# Two Helices on an SMI1/KNR4 Family Protein

The target is an SMI1/KNR4 family protein, possibly one domain of it. The surface at issue combines an aromatic, greasy patch on its helices with the exposed side of a strand and several loops. A 91-residue minibinder covers it with two helices. Structures and outcomes alike are computed: they are predictions resting on a model's own judgement of the interface, and nothing here has been measured.

Target sequence: MLMRGQRTDLRIYRDVVRDSHVPEESTTWLSPWAVAGEDWAAQFAIGLQLPHVWRAWHENPDAEGVDSRLWLAGTDAISWAAVDLDERTGDHFTVWEHGPRRLWEAVEAAYGWWCEAGRPGPERFGMTVAPDGAHVPWLDTPDSPVPVLL

Starting binder sequence: MDEDLNEFFAGALKIMKKLYKESKNGSEPFFYYFFEAWDILQTDKEERKEELEELLEELEDELKDEDVDFRFEDDSGKILIKEIKKLIDKF

Structure prediction before any mutation:
Amino acid sequence: MLMRGQRTDLRIYRDVVRDSHVPEESTTWLSPWAVAGEDWAAQFAIGLQLPHVWRAWHENPDAEGVDSRLWLAGTDAISWAAVDLDERTGDHFTVWEHGPRRLWEAVEAAYGWWCEAGRPGPERFGMTVAPDGAHVPWLDTPDSPVPVLL
Amino acid sequence: MDEDLNEFFAGALKIMKKLYKESKNGSEPFFYYFFEAWDILQTDKEERKEELEELLEELEDELKDEDVDFRFEDDSGKILIKEIKKLIDKF
């Protein structure tokens, strides 16, 4: 099952907020703009590593004060993350996270892999479709699979 | 089927390479629709065509709606439409 996200799609917001448990709150060094901004090579590399995740931008109308947030929701209908788009204490962002997939932690790991790989552009990636139908993304050669964070 | 999936992925990479070469902003709409199409291609074959047609309708609506904040600023949307149509014709 595939969940679709749009900047104004209230279904993600209502499903995540209405059914959520108390999230863990933390901070992140990684700007949410790495996932939603102009860093196209990073976004592509993260997307290959993090399938079945819905991404959306929207304000949280129930929050005190008007904050813009990036939302991530997994197709498991349980996992979600939200990241405040405004820095709160200088050079880091507030994160709220729930569920077994640990979606923002996964984004950080995927970004880290991309950096350690030398920030490859999209032209260096390929895809192998295995006999069982699995899609295996790779960097440079099929022998160098991209990590997939399910 | 494997050939079709490889053709779509290769076409999307050409779009990405073109955007980098021209130093243009790729847009969030391109990544959104590319990854949505890729997720659809991982479902049951009989469901793929209908889901791709629904995605294509959304994409075409985005291209013609002047009031949408979430829009393409380059040719990548038209190219992606062409690639999705090619996939639909094969299913």
């Amino acid at each position: 099952m595939l969940m679709r996200g749009q900047r104004t799609d209230l279904r993600i917001y209502r499903d995540v907020v209405r059914d959520s448990h108390v999230p863990e709150e933390s901070t992140t060094w990684l700007s949410p703009w790495a996932v939603a901004g102009e860093d196209w090579a990073a976004q592509f590399a993260i997307g290959l590593q993090l399938p079945h995740v819905w991404r959306a931008w929207h304000e949280n109308p129930d929050a005190e004060g008007v904050d813009s947030r990036l939302w991530l929701a997994g197709t498991d209908a349980i996992s979600w993350a939200a990241v405040d788009l405004d820095e709160r204490t200088g050079d880091h962002f507030t994160v709220w996270e729930h569920g077994p997939r640990r979606l923002w932690e996964a984004v950080e790991a995927a970004y880290g892999w991309w950096c350690e790989a030398g920030r490859p552009g999209p032209e260096r990636f390929g895809m192998t479709v295995a006999p069982d139908g699995a899609h295996v993304p790779w960097l440079d050669t099929p022998d160098s699979p991209v990590p997939v964070l399910l | 089927m494997d050939e079709d999936l490889n053709e779509f992925f290769a076409g999307a990479l050409k779009i990405m390479k073109k955007l980098y070469k021209e130093s243009k902003n790729g847009s969030e709409p391109f990544f959104y629709y590319f990854f949505e199409a890729w997720d659809i291609l991982q479902t049951d074959k009989e469901e793929r065509k209908e889901e791709l047609e629904e995605l294509l309708e959304e994409l075409e609506d985005e291209l013609k709606d002047e009031d949408v904040d979430f829009r393409f600023e380059d040719d990548s949307g038209k190219i992606l439409i062409k690639e999705i149509k090619k996939l639909i014709d094969k299913f």

On the target, Trp40, Phe44 and Leu48 supply much of the helical patch, Met127 and Val129 lie on a strand, and His135 sits nearby. Arg4 and Glu123 add charge at the edges. The binder's first helix runs from the strand towards Trp40, with Phe9, Leu13, Met16 and Tyr20 facing the target. Its second helix lays Phe31, Phe35 and Trp38 across the helical patch. The starting binder is the first parent sequence; a candidate replaces it only when predicted to bind better.

## Helix two, near Trp40 and Arg4

Is binding better after Phe31Ile and Glu36Arg, both on the binder's second helix, or not?

Better, by a plain margin in the prediction, so this candidate becomes the parent sequence. Phe31 packs against the target's Trp40 and Phe44; Ile31 keeps only Trp40. Glu36 gives up a salt bridge with the target's Arg4, and Arg36 rests on Trp54 instead. The binder's Phe70 now meets Arg4. Arginine's long side chain can lie well against an aromatic ring, which may help, but the replacements came together and neither can be credited alone.

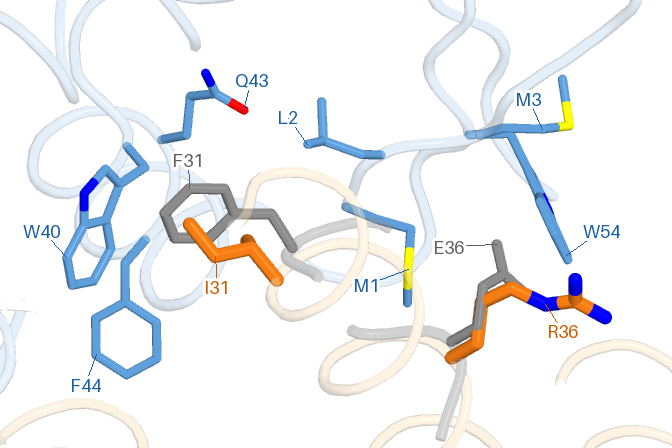
Phe31Ile and Glu36Arg near the target's Trp40, Phe44 and Trp54, with the old side chains gray, the new ones orange and the target's residues blue. Dashes in these pictures mark polar contacts in a single prediction; the description keeps to bonds found in a majority of the models.

Do Asn6Gln, on helix one, and Tyr32Trp, on helix two, do anything to binding at all?

Not really; the predicted effect is neutral, and the parent sequence stays. Asn6 touches the target's Val129, and Gln6 keeps that while its side chain hydrogen-bonds to the backbone of Met127. Tyr32 packs on Arg4; the larger Trp32 also reaches Gly5, Arg55 and Trp57. The added contacts bring no predicted gain, and the contacts themselves do not say why.

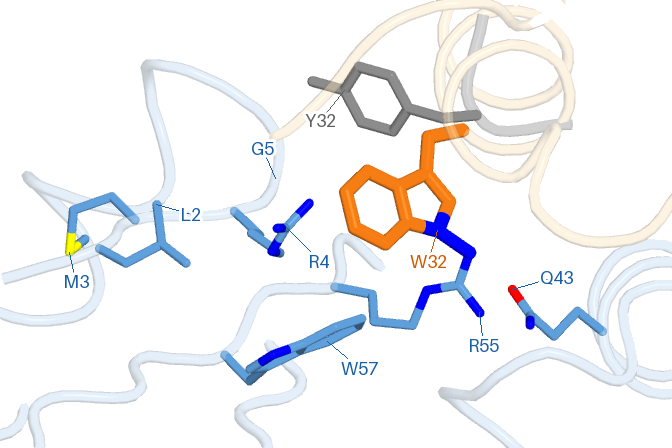
Tyr32Trp beside the target's Arg4, Gly5, Arg55 and Trp57.

## Along helix two, from Phe44 to His52

Can the variant carrying Phe35Val and Arg36Glu out-bind the parent sequence?

No, it falls far short in the prediction, and the parent sequence is kept. In the parent, Phe35 packs on the target's Phe44, Gly47 and Leu48, while Arg36 lies on Trp54. For the variant, the model finds no placement it trusts, so there are no new contacts to compare. Valine is smaller and lacks an aromatic ring, a likely handicap beside Phe44, though the charge reversal at 36 may share the blame.

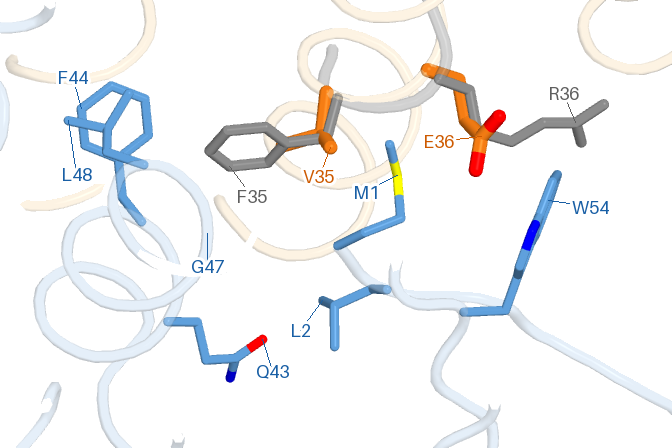
Phe35Val and Arg36Glu laid onto the earlier design's pose, near the target's Phe44, Gly47, Leu48 and Trp54.

Is the variant with Ile31Ala and Asp39Leu better, worse, or the same as the parent sequence for binding the target?

Worse, according to the prediction, and it is set aside. Ile31 packs on the target's Trp40, and Asp39 has only a marginal contact with His52. The variant's pose is too uncertain to show what replaces them. Alanine offers less surface to Trp40, and leucine removes a negative charge near a histidine; either could contribute, and this pair cannot separate them.

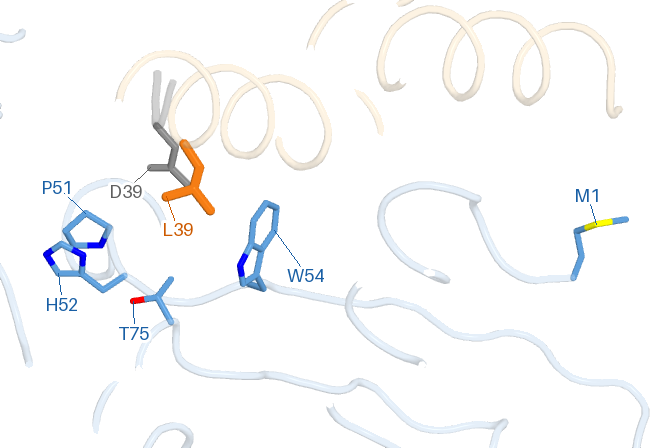
Asp39Leu near the target's Pro51 and His52.

Pick the right word for the binding of the variant with Phe35Leu and Arg36His: stronger or weaker?

Weaker, and by a large predicted margin; the parent sequence holds. Again the binder's Phe35 gives up its place against the target's Phe44, Gly47 and Leu48, and Arg36 its place on Trp54, with no reliable pose to show where the new side chains go. Leucine is greasy and fairly large, so greasiness alone may not replace an aromatic ring here. The histidine at 36 remains a possible accomplice.

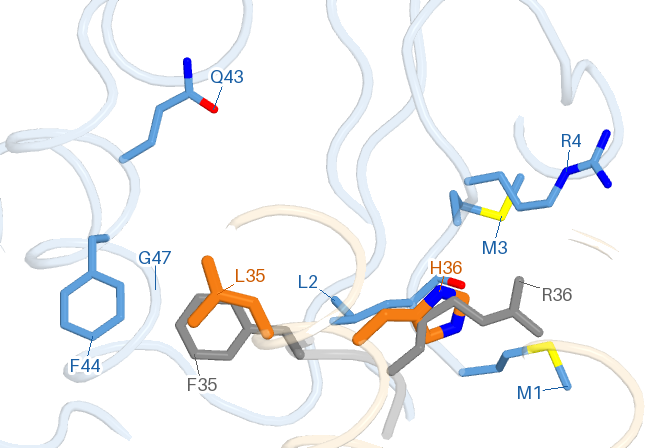
Phe35Leu and Arg36His near the target's Phe44 and Gly47.

Does the variant with Leu13Val, on helix one, and Phe35Thr, on helix two, gain or lose affinity for the target compared with the parent sequence?

It loses predicted affinity, heavily, and is not carried forward. Leu13 packs on the target's Phe44 and Pro122, and Phe35 on Phe44, Gly47 and Leu48. Once more the modelled complex is not dependable enough to read. Threonine is small and partly polar, a poor match for a greasy patch, while valine trims Leu13 only a little. The larger loss probably lies at 35, but that is an inference from a paired change.

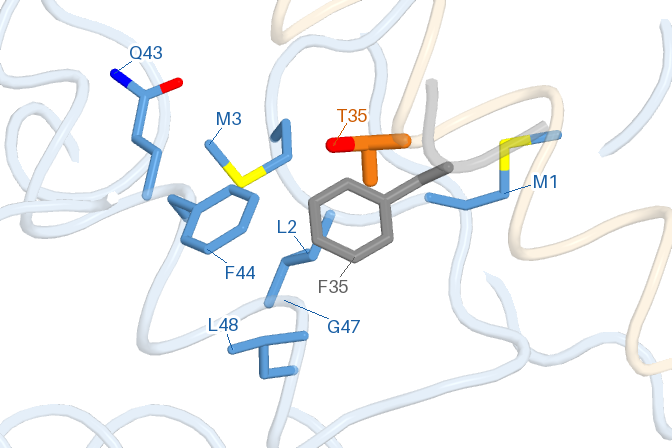
Phe35Thr near the target's Phe44, Gly47 and Leu48.

## Helix one, from Glu123 to His135

Is binding better after Lys17Arg, or not?

Not better; the prediction is essentially unchanged, and the parent sequence stays. Lys17 packs on the target's Glu123 and its side chain hydrogen-bonds to that residue's backbone. Arg17 does the same and adds a hydrogen bond to the backbone of Phe125. Both side chains are positively charged beside an acidic residue, which may be why they are interchangeable.

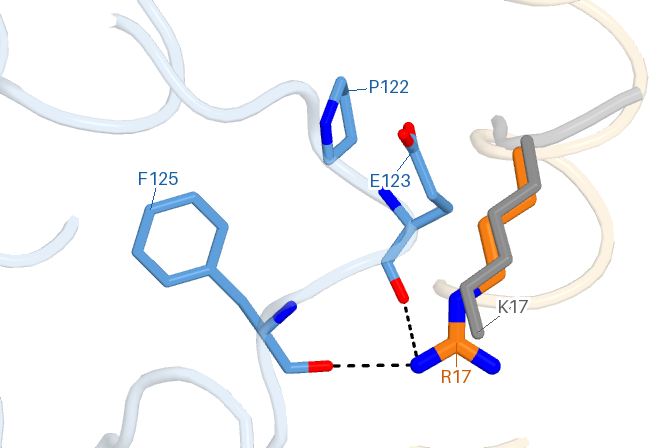
Lys17Arg beside the target's Pro122, Glu123 and Phe125.

Does Phe9Tyr do anything to binding at all?

Yes, it is predicted to strengthen it greatly, and this candidate becomes the parent sequence. Phe9 packs on the target's Leu48, Gly126 and Met127. Tyr9 keeps Met127, exchanges the others for Val129 and His135, and hydrogen-bonds to His135. This is a single replacement, so the gain belongs to it. Tyrosine keeps the aromatic ring and adds a hydroxyl, and the new hydrogen bond is the likeliest reason for the improvement.

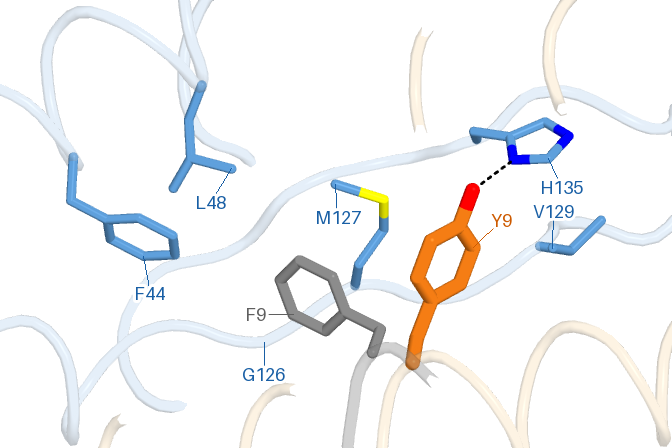
Phe9Tyr near the target's Met127, Val129 and His135.

## Where helix two meets Pro51 and His135

Can the variant with Trp38Arg and Gln42Met out-bind the parent sequence?

Yes, it is predicted to, by a plain margin, and it becomes the parent sequence. Trp38 packs on the target's Leu48, Pro51 and Met127; Arg38 keeps Pro51 and its side chain hydrogen-bonds to the backbone of Gly47. Gln42 touches His135, and Met42 adds Pro51. Nearby, the binder's Leu41 gains a hydrogen bond from its own backbone to His135. A greasy side chain at 42 plausibly suits Pro51, but the two replacements share the credit.

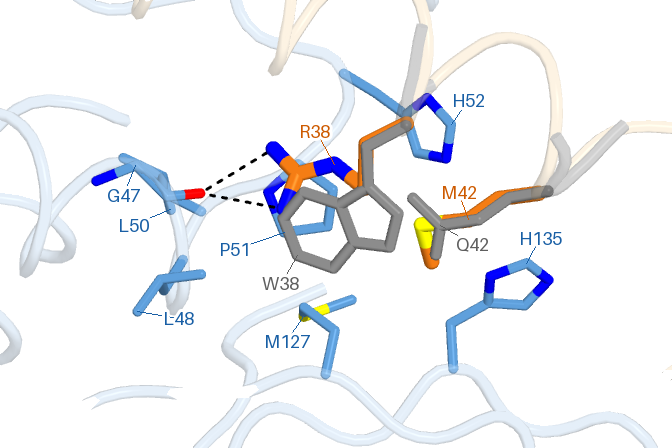
Trp38Arg and Gln42Met near the target's Gly47, Pro51 and His135.

## The helix ends and the turn between them

Is the variant with Met16Ala, on helix one, and Asn25Glu, in the following loop, better, worse, or the same as the parent sequence for binding the target?

The same, as far as the prediction can tell, so the parent sequence remains. Met16 packs on the target's Trp40, Phe44 and Pro122, whereas Ala16 only grazes the first two. Asn25 loses a backbone hydrogen bond to Trp40. The binder's Tyr20 picks up Ala41, but whether that compensates is not something the contacts settle.

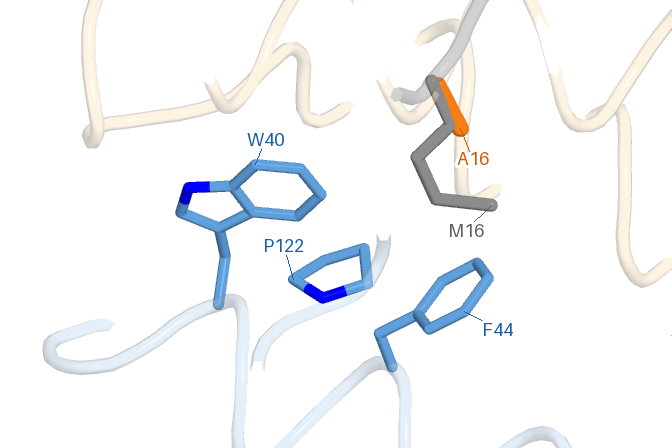
Met16Ala near the target's Trp40, Phe44 and Pro122.

Pick the right word for the binding of the Ile31Ser variant: stronger or weaker?

Neither; the two are predicted to be about equal, and the parent sequence stays. Ile31 now packs on the target's Met3, Trp40 and Phe44. Ser31 gives up that packing and hydrogen-bonds to Trp40. The new polar contact may offset the lost greasy surface.

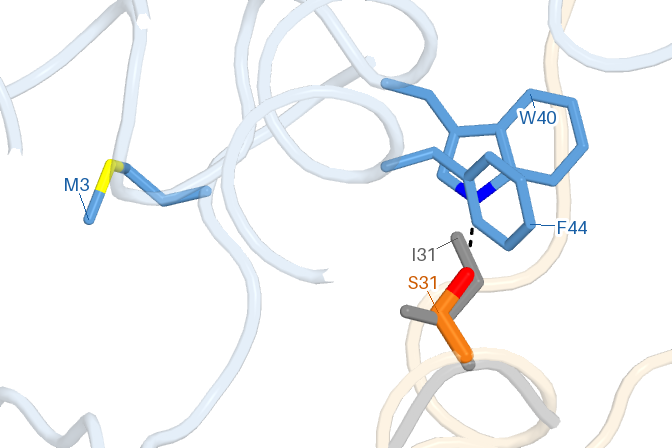
Ile31Ser near the target's Met3, Trp40 and Phe44.

Does the variant with Asp39Glu, on helix two, and Asp65Ser, in a loop, gain or lose affinity for the target compared with the parent sequence?

Neither; predicted affinity is conserved, and the parent sequence is retained. Asp39 packs on the target's Pro51 and His52 and its side chain hydrogen-bonds to the backbone of His52. Glu39 keeps that bond, adds one to His52's side chain, and drops Pro51. Position 65 has no lasting contact with the target before or after. Glutamate preserves the negative charge, which may explain the even result.

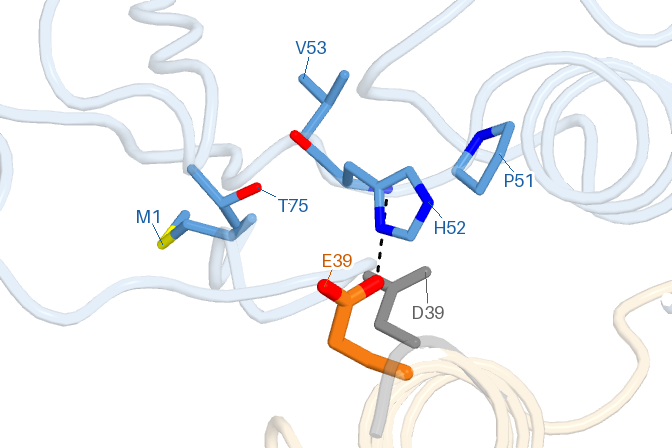
Asp39Glu near the target's Pro51 and His52.

Is binding better after Asp2Leu, at the start of helix one, and Arg38Asp, on helix two, or not?

Not. It is predicted to be worse, and the parent sequence stays. Leu2 actually extends Asp2's contact with the target's Val129 to Ala130 and Pro131. Arg38, however, gives up its hydrogen bond to the backbone of Gly47 and its packing on Pro51, and the shorter Asp38 has only faint contact with Met127 and His135. The loss at 38 is the likelier cause, though the pair does not prove it.

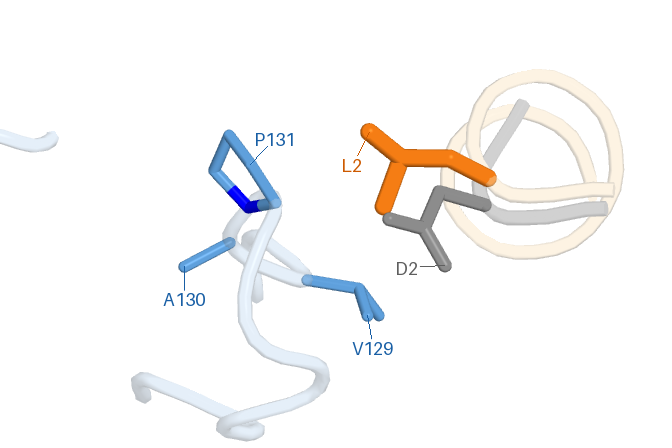
Asp2Leu near the target's Val129, Ala130 and Pro131.

Does Lys24Pro, in the loop between the helices, do anything to binding at all?

Not really; it is predicted to be neutral, and the parent sequence stays. Lys24 makes a backbone hydrogen bond to the target's Trp40, and Pro24 has only a weak touch there. That bond therefore seems dispensable in the model.

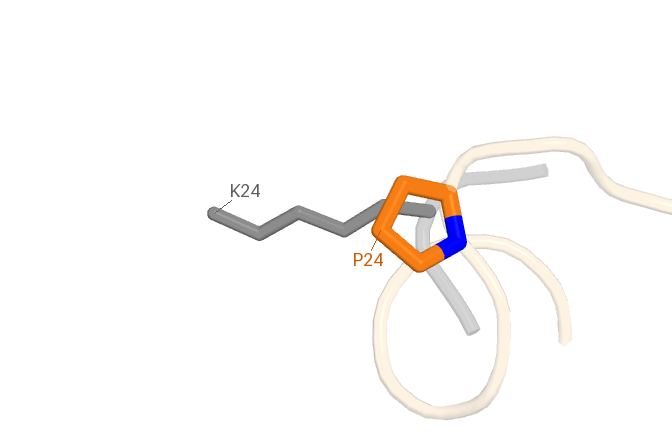
Lys24Pro in the binder's loop, with no target residue close enough to be drawn.

## Helix one against the strand

Can the Tyr9Ile variant out-bind the parent sequence?

No, it falls far short in the prediction, and the parent sequence is kept. Tyr9 packs on the target's Met127, Val129 and His135 and hydrogen-bonds to His135. Ile9 retains only Met127. Isoleucine has neither an aromatic ring nor a polar group for His135, which probably accounts for the drop; as a lone replacement, it carries the whole loss.

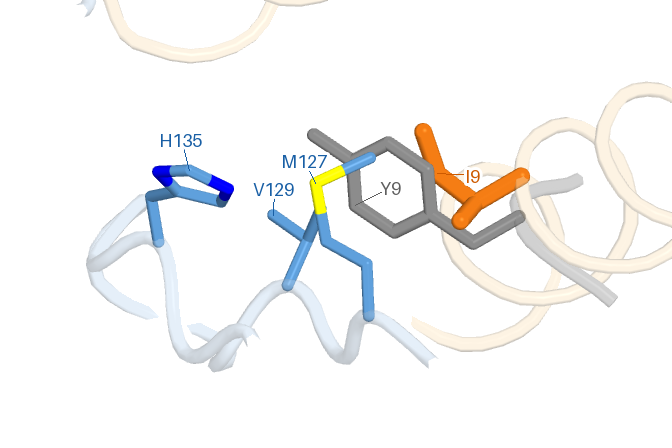
Tyr9Ile near the target's Met127, Val129 and His135.

The overall best is thus the parent sequence that already carries Phe31Ile, Glu36Arg, Phe9Tyr, Trp38Arg and Gln42Met. It is predicted to bind far better than the starting design.

Final binder sequence: MDEDLNEFYAGALKIMKKLYKESKNGSEPFIYYFFRARDILMTDKEERKEELEELLEELEDELKDEDVDFRFEDDSGKILIKEIKKLIDKF

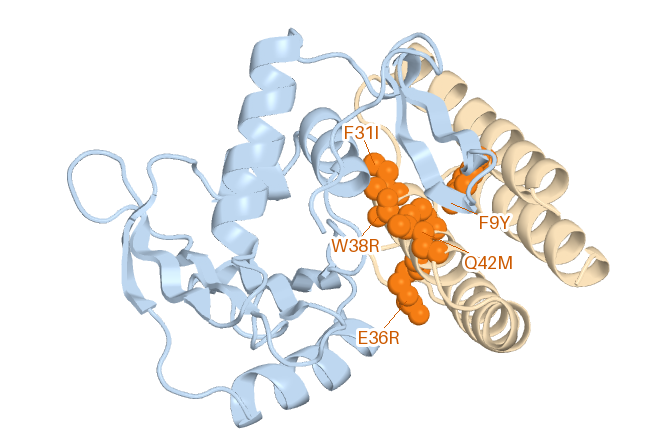
The whole final complex, with the target pale blue, the binder pale orange and the side chains that differ from the start shown as orange spheres.

## What this surface asks of a binder

The predictions favor, most clearly, a tyrosine at binder position 9. It needs to be both aromatic and able to hydrogen-bond with the target's His135: phenylalanine and isoleucine, each compared singly with tyrosine, are both far weaker in the model.

Position 35 appears to want phenylalanine against the target's Phe44, Gly47 and Leu48. Valine, leucine and threonine all accompany large predicted losses, though always with a second replacement, so the case is strong but not isolated.

Arginine at 38 and methionine at 42 are favored as a pair near Gly47, Pro51 and His135, and aspartate at 38 is best avoided. Arginine at 36, beside Trp54, belongs to a favorable pair too, but its own share is unknown. At 39, near His52, an acidic side chain looks safer than leucine.

Other positions are more forgiving. Lysine and arginine serve equally at 17, beside Glu123. Isoleucine and serine are about level at 31, and position 24 accepts proline. Alanine at 16 and tryptophan at 32 are tolerated in the pairs that carried them. Across the candidates, extra contacts alone do not ensure a better prediction; the safer course is to protect the aromatic ring at 35 and the tyrosine at 9 before adjusting the edges.